The surface of conserved virulence factor B from Bacteroidota that this nanobody covered was mostly helical, with loop residues along one edge. It mixed exposed hydrophobic side chains with glutamines, aspartates and several basic residues. Nothing here was measured: the structures and all effects on binding were predicted.

The target sequence, which may be one domain of the protein: MTGYVKNIREDMGLDLSLQKIGIQHLVDTTDKVLDYLQKNEGVLALTDDSTPEEIKKKLNMSKKAFKKSIGILYKQRMIRIEKDGVYLV

The starting nanobody: QVQLQESGGGLVQPGGSLRLSCAASGRTFNVYAMSWFRQAPGKEREFVAVALWDSGKTFYADSVQGRFTVSRDDAKNTVYLQMNSLKPEDTAVYYCAIFILDADDDGELYWGQGTQVTVSA

This is the structural model for those sequences.
């Protein structure tokens, strides 16, 4: 029984650790977007059509992380999303 | 489930001040931000101010910048809105909101019931 219980606890501990890391990563990438907007007069010239390379260059994050962060900010009603970019409200 | 209760609203003369409070209770896990919105008669609910949980940063709508200050007391799970130099245009129902992140890289905005602020001579 020791092996099964030990493995289950290790798997549950790993799952909780990965969940915690994932949430913190989302917070970090979302704060990066806000920091950029604050420092650039409320404007971020990136869209859903921007390449991963453009996003990495401006924000040092993946396109997946960028889109998730934009979604979070939009749901909080903190940004407008326009055809030419993202704007702080 | 999370519950938000606003307080501190009332009637005030132009140029006056009010301090709104919003207490959060229940399951307040993975909070990203607490914020204030307002809705004037015949208008859509609009953003007023936000306090980010992790960084402590604050952001304000242009219409209130320099007059309103948002702050928080983490020990009480409470966010405040200090409103100075009030104008008739600030008359609205003020809503507290909390944004809670979940494990699926998403989140949800939860609302309080609102408190009336009336700025009138």
């Amino acid at each position: 029984m020791t092996g099964y219980v030990k493995n289950i606890r290790e798997d549950m501990g790993l799952d909780l650790s990965l969940q915690k890391i994932g949430i913190q990563h989302l917070v970090d990438t979302t704060d990066k977007v806000l920091d950029y907007l604050q420092k650039n007069e409320g404007v971020l010239a990136l869209t859903d059509d921007s390449t991963p390379e453009e996003i990495k260059k401006k924000l040092n994050m993946s396109k997946k992380a960028f889109k998730k962060s934009i979604g979070i900010l939009y749901k909080q009603r903190m940004i407008r999303i326009e055809k030419d970019g993202v704007y702080l409200v | 489930q999370v519950q938000l209760q606003e307080s501190g609203g009332g009637l005030v003369q132009p140029g006056g001040s009010l301090r709104l409070s919003c207490a959060a209770s229940g399951r307040t896990f993975n909070v990203y931000a607490m914020s204030w919105f307002r809705q004037a008669p015949g208008k859509e609910r609009e953003f007023v101010a936000v306090a980010l949980w992790d960084s402590g940063k604050t952001f304000y709508a242009d219409s209130v910048q320099g007059r309103f200050t948002v702050s928080r007391d983490d020990a009480k799970n409470t966010v405040y809105l200090q409103m100075n130099s009030l104008k008739p245009e600030d008359t609205a129902v003020y809503y507290c909101a909390i944004f809670i992140l979940d494990a699926d890289d998403d989140g949800e905005l939860y609302w309080g019931q609102g408190t009336q602020v009336t700025v009138s001579a």

Residues are numbered sequentially along each chain, not by an antibody scheme. In the starting model, the nanobody's CDR1 lay against target I23, V27, T30, D31 and Q76, and CDR2 against L34, D35, Q38 and M78. CDR3 covered target Q19, I23, K68, I72, K75 and Q76, while framework aromatics met R77 and V89. Every change below was in the nanobody, and each variant was compared with the parent sequence, the best design up to that point.

The Y32T+G107Y variant was expected to be a much weaker binder. In the parent, Y32 of CDR1 rested on target V27, T30 and Q76 and hydrogen-bonded to D31, while the backbone of G107 in CDR3 hydrogen-bonded to target K75. The variant could not be placed reliably on the target. Threonine lacks the reach of tyrosine, and a large ring in place of glycine may have strained the loop, but the two effects could not be separated.

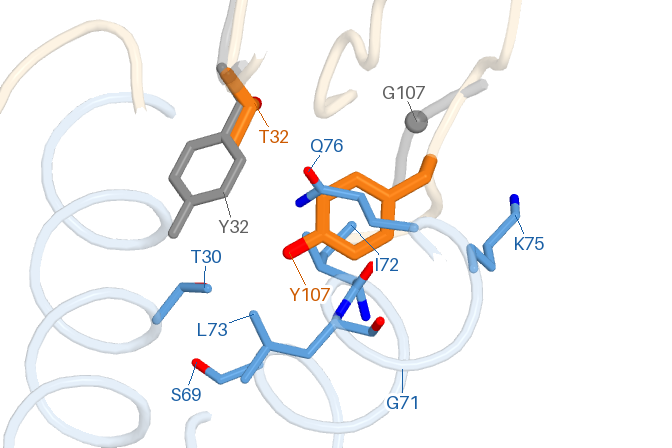
Y32T+G107Y laid onto the parent's pose, with old side chains in gray, new ones in orange and target residues, including T30, I72, K75 and Q76, in blue. The close-ups each come from a single predicted structure, whose polar contacts are dashed; some don't hold up in repeat predictions, and the text doesn't count them.

L101H, in CDR3, was predicted to impair binding severely. The leucine had lain against target I23 and I72, and with histidine there was no trustworthy model of the complex. A polar ring was probably a poor partner for two aliphatic side chains, which offer nothing to satisfy its nitrogens.

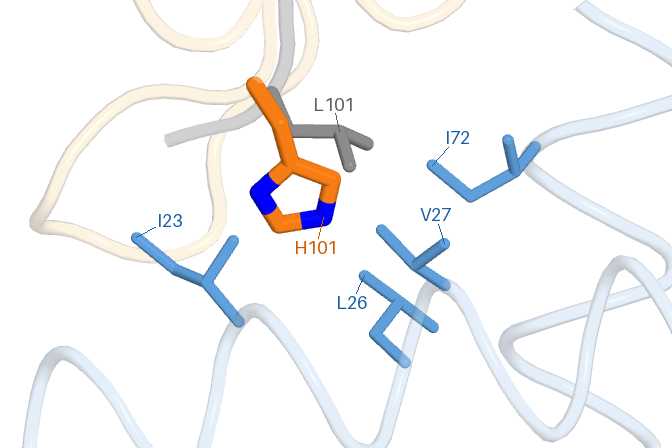
L101H laid onto the parent's pose, beside target I23, L26, V27 and I72.

With D54I+F99Y, predicted affinity stayed about the same. In CDR2, D54 had only grazed target Q24 and V27, and isoleucine made firmer contact with V27. In CDR3, Y99 covered target I72, K75 and Q76 just as phenylalanine had, and the nanobody's Y32 and D106 also came to touch I72. The extra hydroxyl appeared to be tolerated, although opposing effects of the two changes could not be excluded. Neither was kept.

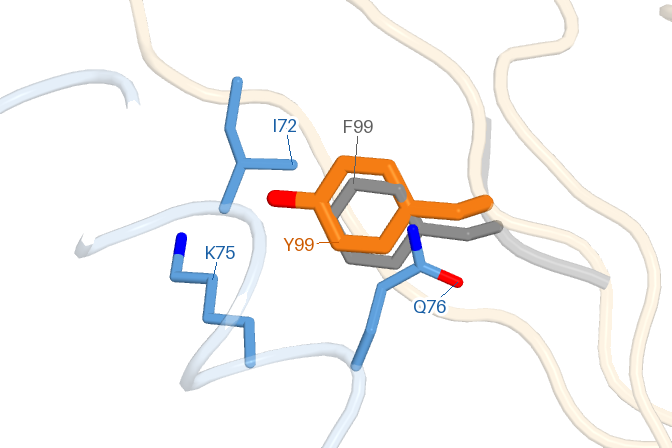
F99Y with target I72, K75 and Q76.

L52V+F99R was predicted to destabilize the complex greatly. In the parent, L52 of CDR2 met target L34, and F99 spanned I72, K75 and Q76; the variant had no well-defined binding mode. Valine may have been too short to reach L34, and arginine would have brought a positive charge close to target K75. Either could have been responsible.

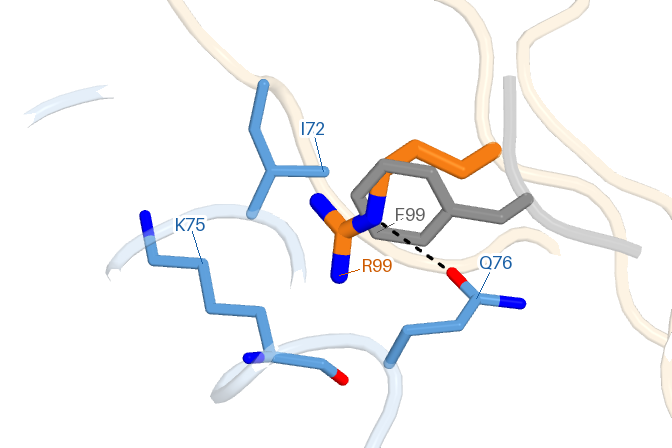
F99R near target I72, K75 and Q76.

F99L left the modelled interaction essentially unchanged. Leucine retained the contacts with target I72 and Q76 but no longer touched K75. Around it, the nanobody's Y32 shifted from Q76 to I72, its S35 hydrogen-bonded to Q76, and its D106 met target G71. An aromatic ring therefore seemed dispensable at position 99, given a hydrophobic side chain able to reach I72. With no gain, the parent sequence stood.

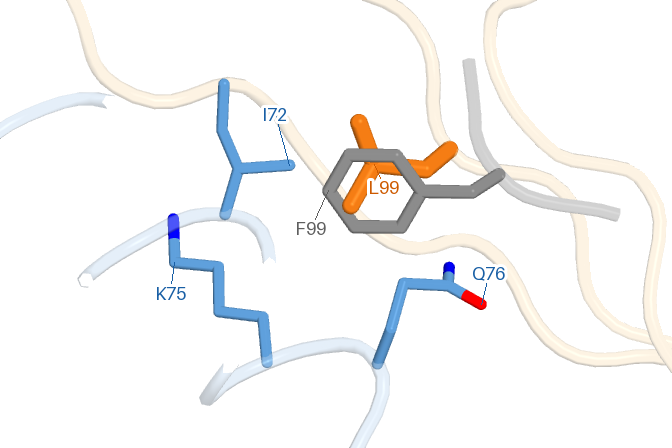
F99L beside target I72, K75 and Q76.

D54S+D106N was predicted to improve binding. S54 remained at the fringe, only brushing target V27. In CDR3, D106 had formed a salt bridge with target K75, whereas the neutral N106 lay against K68 and I72. Exposed salt bridges often contribute little, and an amide is cheaper to bury beside isoleucine than a carboxylate. Removing D54 may also have eased repulsion from the acidic residues of the nearby target helix. Neither change was tested alone, so the credit belonged to the pair, and this variant became the parent sequence.

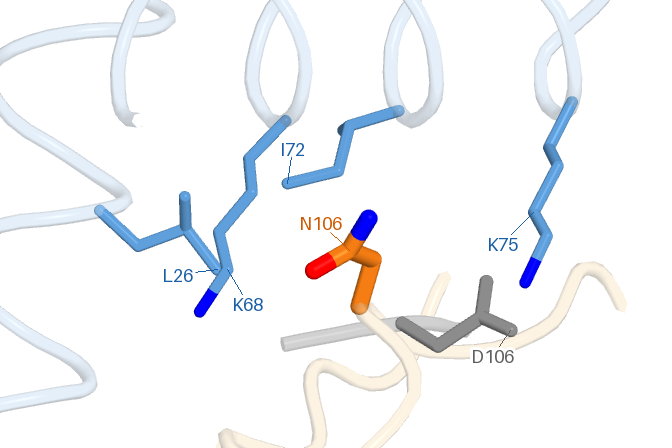
D106N with target L26, K68, I72 and K75.

Predicted affinity decreased sharply with Y32I. The tyrosine had combined a broad contact over target V27, T30 and Q76 with a hydrogen bond to D31, and its replacement left the nanobody without a dependable position on the target. Isoleucine is hydrophobic but shorter and has no hydrogen-bond donor in its side chain, so greasiness alone appeared insufficient here.

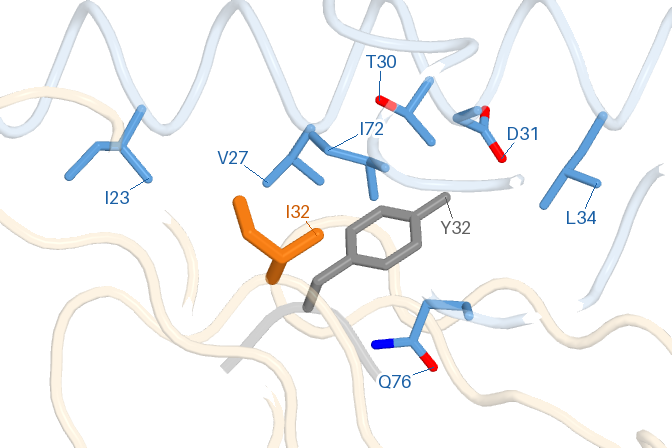
Y32I among target residues including V27, T30, D31 and Q76.

L109F, in CDR3, made the modelled interaction much weaker. Leucine had touched target Q76, and phenylalanine touched both Q76 and K75. Elsewhere, the nanobody's Y32 gained target I72 and its F59 gained M78, but L52 lost target L34, N106 lost K68 and framework W111 lost R77. Such widely spread losses suggested that the larger ring had shifted the nanobody's seating, at a cost greater than the local gain.

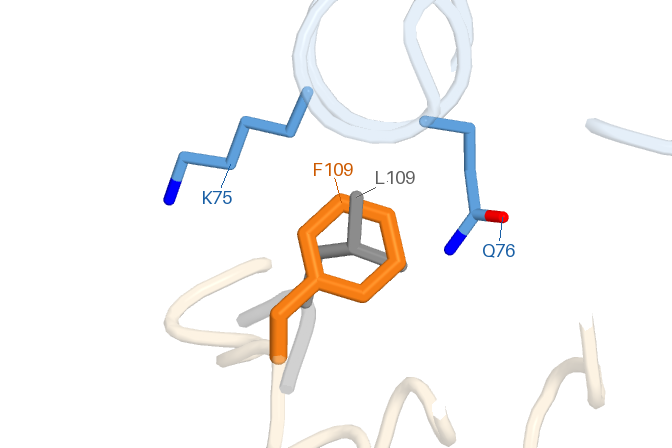
L109F against target K75 and Q76.

The G107S variant was expected to be a weaker binder. Serine preserved the backbone hydrogen bond to target K75, yet the neighbouring N106 came away from target K68 and I72. Glycine can adopt backbone conformations that other residues find costly, and this stretch of CDR3 may have relied on that freedom to lie against the helix.

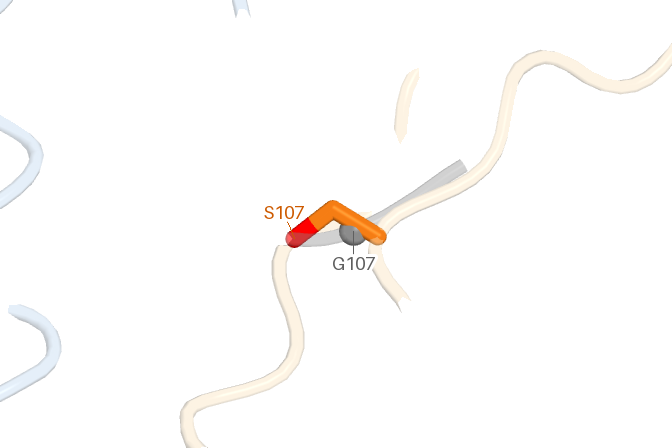
G107S, with no target residue close enough to be drawn.

Y32R was predicted to destabilize the complex severely. Arginine could in principle have paired with target D31, the tyrosine's hydrogen-bond partner, but no credible complex emerged. A flexible, charged chain was presumably no substitute for a flat ring over target V27 and T30.

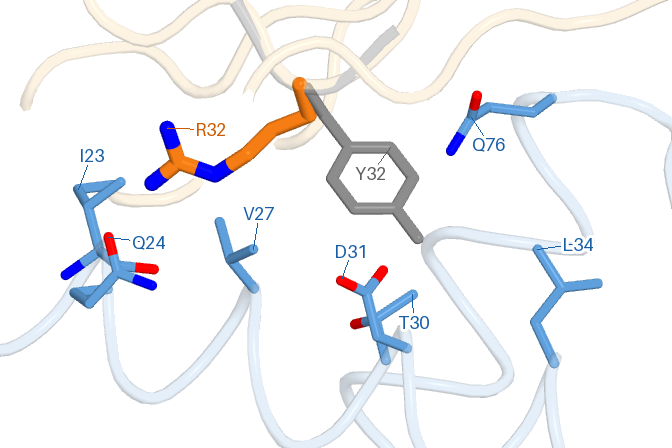
Y32R laid onto the parent's pose, near target residues including V27, T30, D31 and Q76.

With Y32L, predicted affinity also decreased greatly. Again the docking was too uncertain for new contacts to be read. Leucine is not branched next to the backbone as isoleucine is, so that branching alone could not explain the pattern. Every replacement here lacked the rigid ring and the hydroxyl at its tip, and tyrosine probably suited the site by covering the helix while reaching target D31.

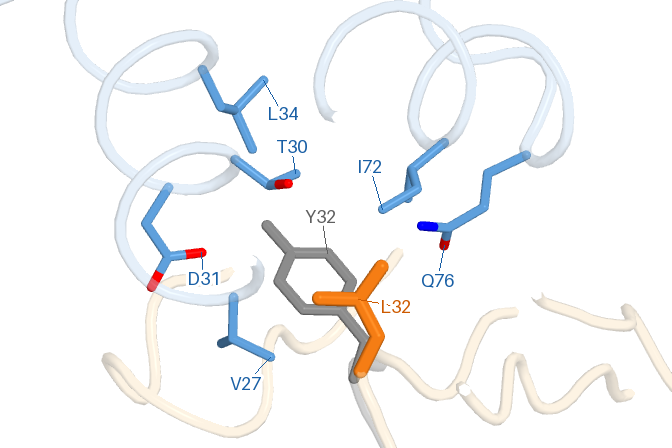
Y32L near target V27, T30, D31, L34, I72 and Q76.

F99S was predicted to impair binding. Serine touched target Q76 and hydrogen-bonded to it, but gave up the ring's contacts with I72 and K75. The nanobody's Y32 moved from Q76 to I72 and its F59 gained target M78, while D105 lost a backbone hydrogen bond to K75 and N106 lost K68. The new polar bond apparently did not repay the loss of hydrophobic cover and the loosening of CDR3.

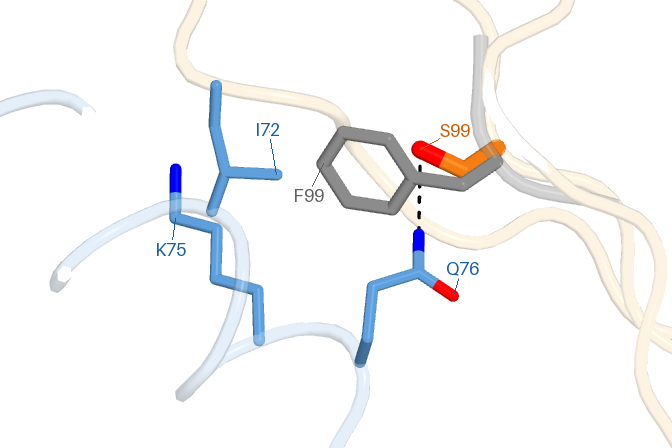
F99S with target I72, K75 and Q76.

The modelled interaction became much weaker with F99V. The variant found no convincing placement to replace the one in which F99 covered target I72, K75 and Q76. Valine is shorter than the tolerated leucine and may have fallen short of I72, without serine's ability to bond to Q76. With no reliable contacts to inspect, that explanation remained tentative.

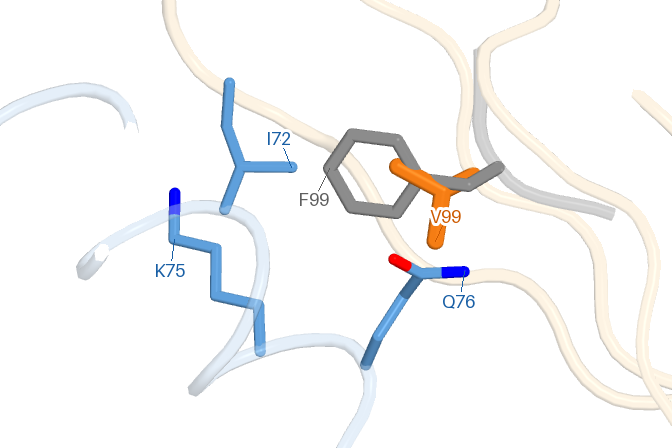
F99V near target I72, K75 and Q76.

Predicted affinity increased with A33T, in CDR1. Alanine had scarcely reached target Q76, whereas threonine sat against it. The surrounding contacts rearranged: the nanobody's V31 took over target I23 from N30, and W53 took over V27 and T30 from Y32. A slightly larger side chain with a hydroxyl plausibly filled spare room beside the glutamine amide, although the rearrangement may also have contributed. A33T was carried forward in the parent sequence.

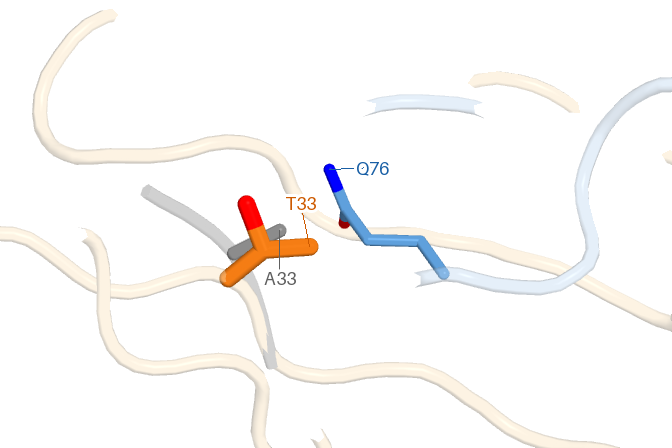
A33T beside target Q76.

F59I, in CDR2, was predicted to stabilize the complex. In this parent the phenylalanine touched only target Q38, while isoleucine reached both Q38 and L34. The nanobody's N30 returned to target I23 and Y32 to V27 and T30, as V31 left I23, W53 left V27 and T33 eased its packing on Q76. The compact, branched side chain seemed to fit against the helix better than the ring had, and the change joined the parent sequence.

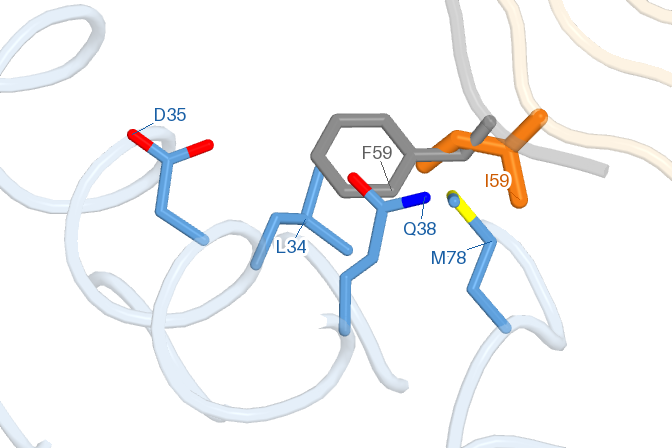
F59I with target L34, D35, Q38 and M78.

The L109D variant was expected to be a far weaker binder. Aspartate exchanged leucine's contact with target Q76 for a salt bridge with R77. The nanobody's T33 regained its packing on Q76, but L101 lost target L26 and D105 lost its backbone hydrogen bond to K75. As with phenylalanine at this position, a new local contact came with losses elsewhere, suggesting that leucine's size and nonpolar character helped hold CDR3 in place.

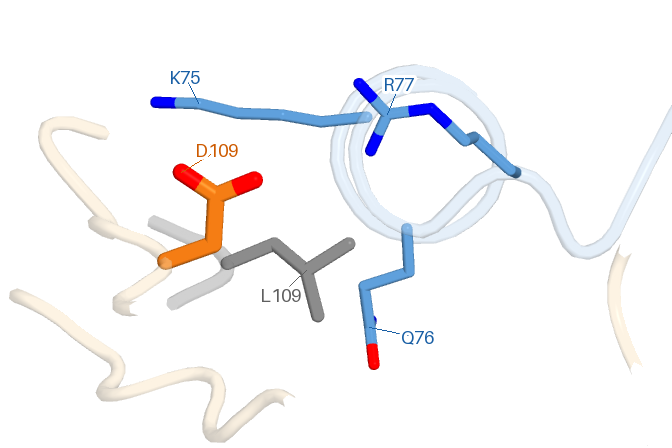
L109D near target K75, Q76 and R77.

I59L+F99W was predicted to impair binding greatly. L59 kept target Q38 but traded L34 for L88, and W99 kept K75 and Q76 but lost I72. The nanobody's N30 left target I23 and Y32 left V27 and T30, while V31, W53 and L52 gained I23, V27 and M78, respectively. Both new side chains had thus lost a hydrophobic partner, and the bulky indole may have displaced CDR1, but neither change could be singled out.

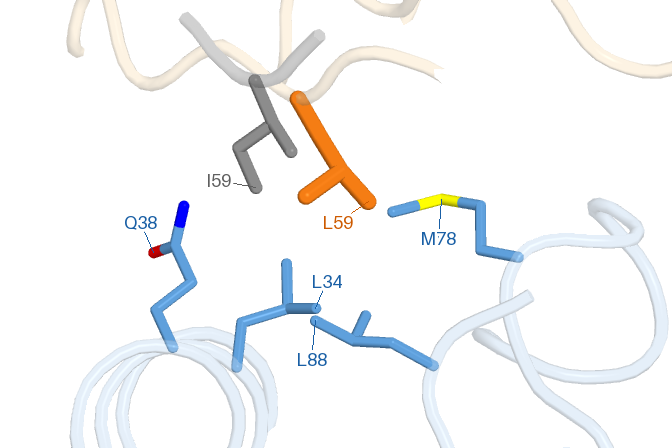
I59L with target L34, Q38, M78 and L88.

The best design overall carried A33T+D54S+F59I+D106N and was expected to be a much stronger binder than the starting nanobody. Its interface was modelled with confidence and included a hydrogen bond from T33 to target Q76.

Its sequence: QVQLQESGGGLVQPGGSLRLSCAASGRTFNVYTMSWFRQAPGKEREFVAVALWSSGKTIYADSVQGRFTVSRDDAKNTVYLQMNSLKPEDTAVYYCAIFILDADDNGELYWGQGTQVTVSA

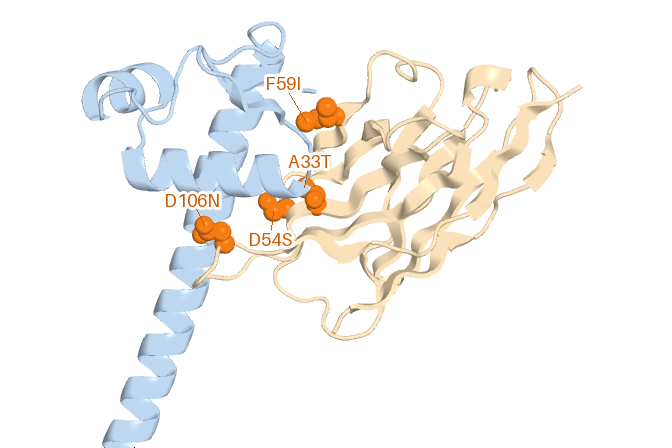
The whole final complex, with the target in pale blue, the nanobody in pale orange and the side chains that differ from the start as orange spheres.

On this target, the predictions favored close cover of the exposed hydrophobic residues and well-placed neutral polar groups. The nanobody's position 32 called for tyrosine, spanning target V27, T30, I72 and Q76 and bonding to D31. Position 101 favored leucine over histidine against target I23, L26 and I72. Position 99 needed a hydrophobic side chain that reached I72: phenylalanine and leucine served, as did tyrosine in a paired change. Threonine at 33 suited target Q76, isoleucine at 59 suited L34 and Q38, and neutral residues at 54 and 106 were favored together. Glycine at 107 and leucine at 109 appeared to keep CDR3 seated. The nanobody's K57 salt bridge to target D35 and its framework contacts with R77 and V89 were never probed directly, nor was the close approach of its R45 to the like-charged R77. The predictions argued against replacing Y32, shortening position 99 to serine or valine, and adding bulk or a negative charge at 109, even where that bought a new contact or salt bridge.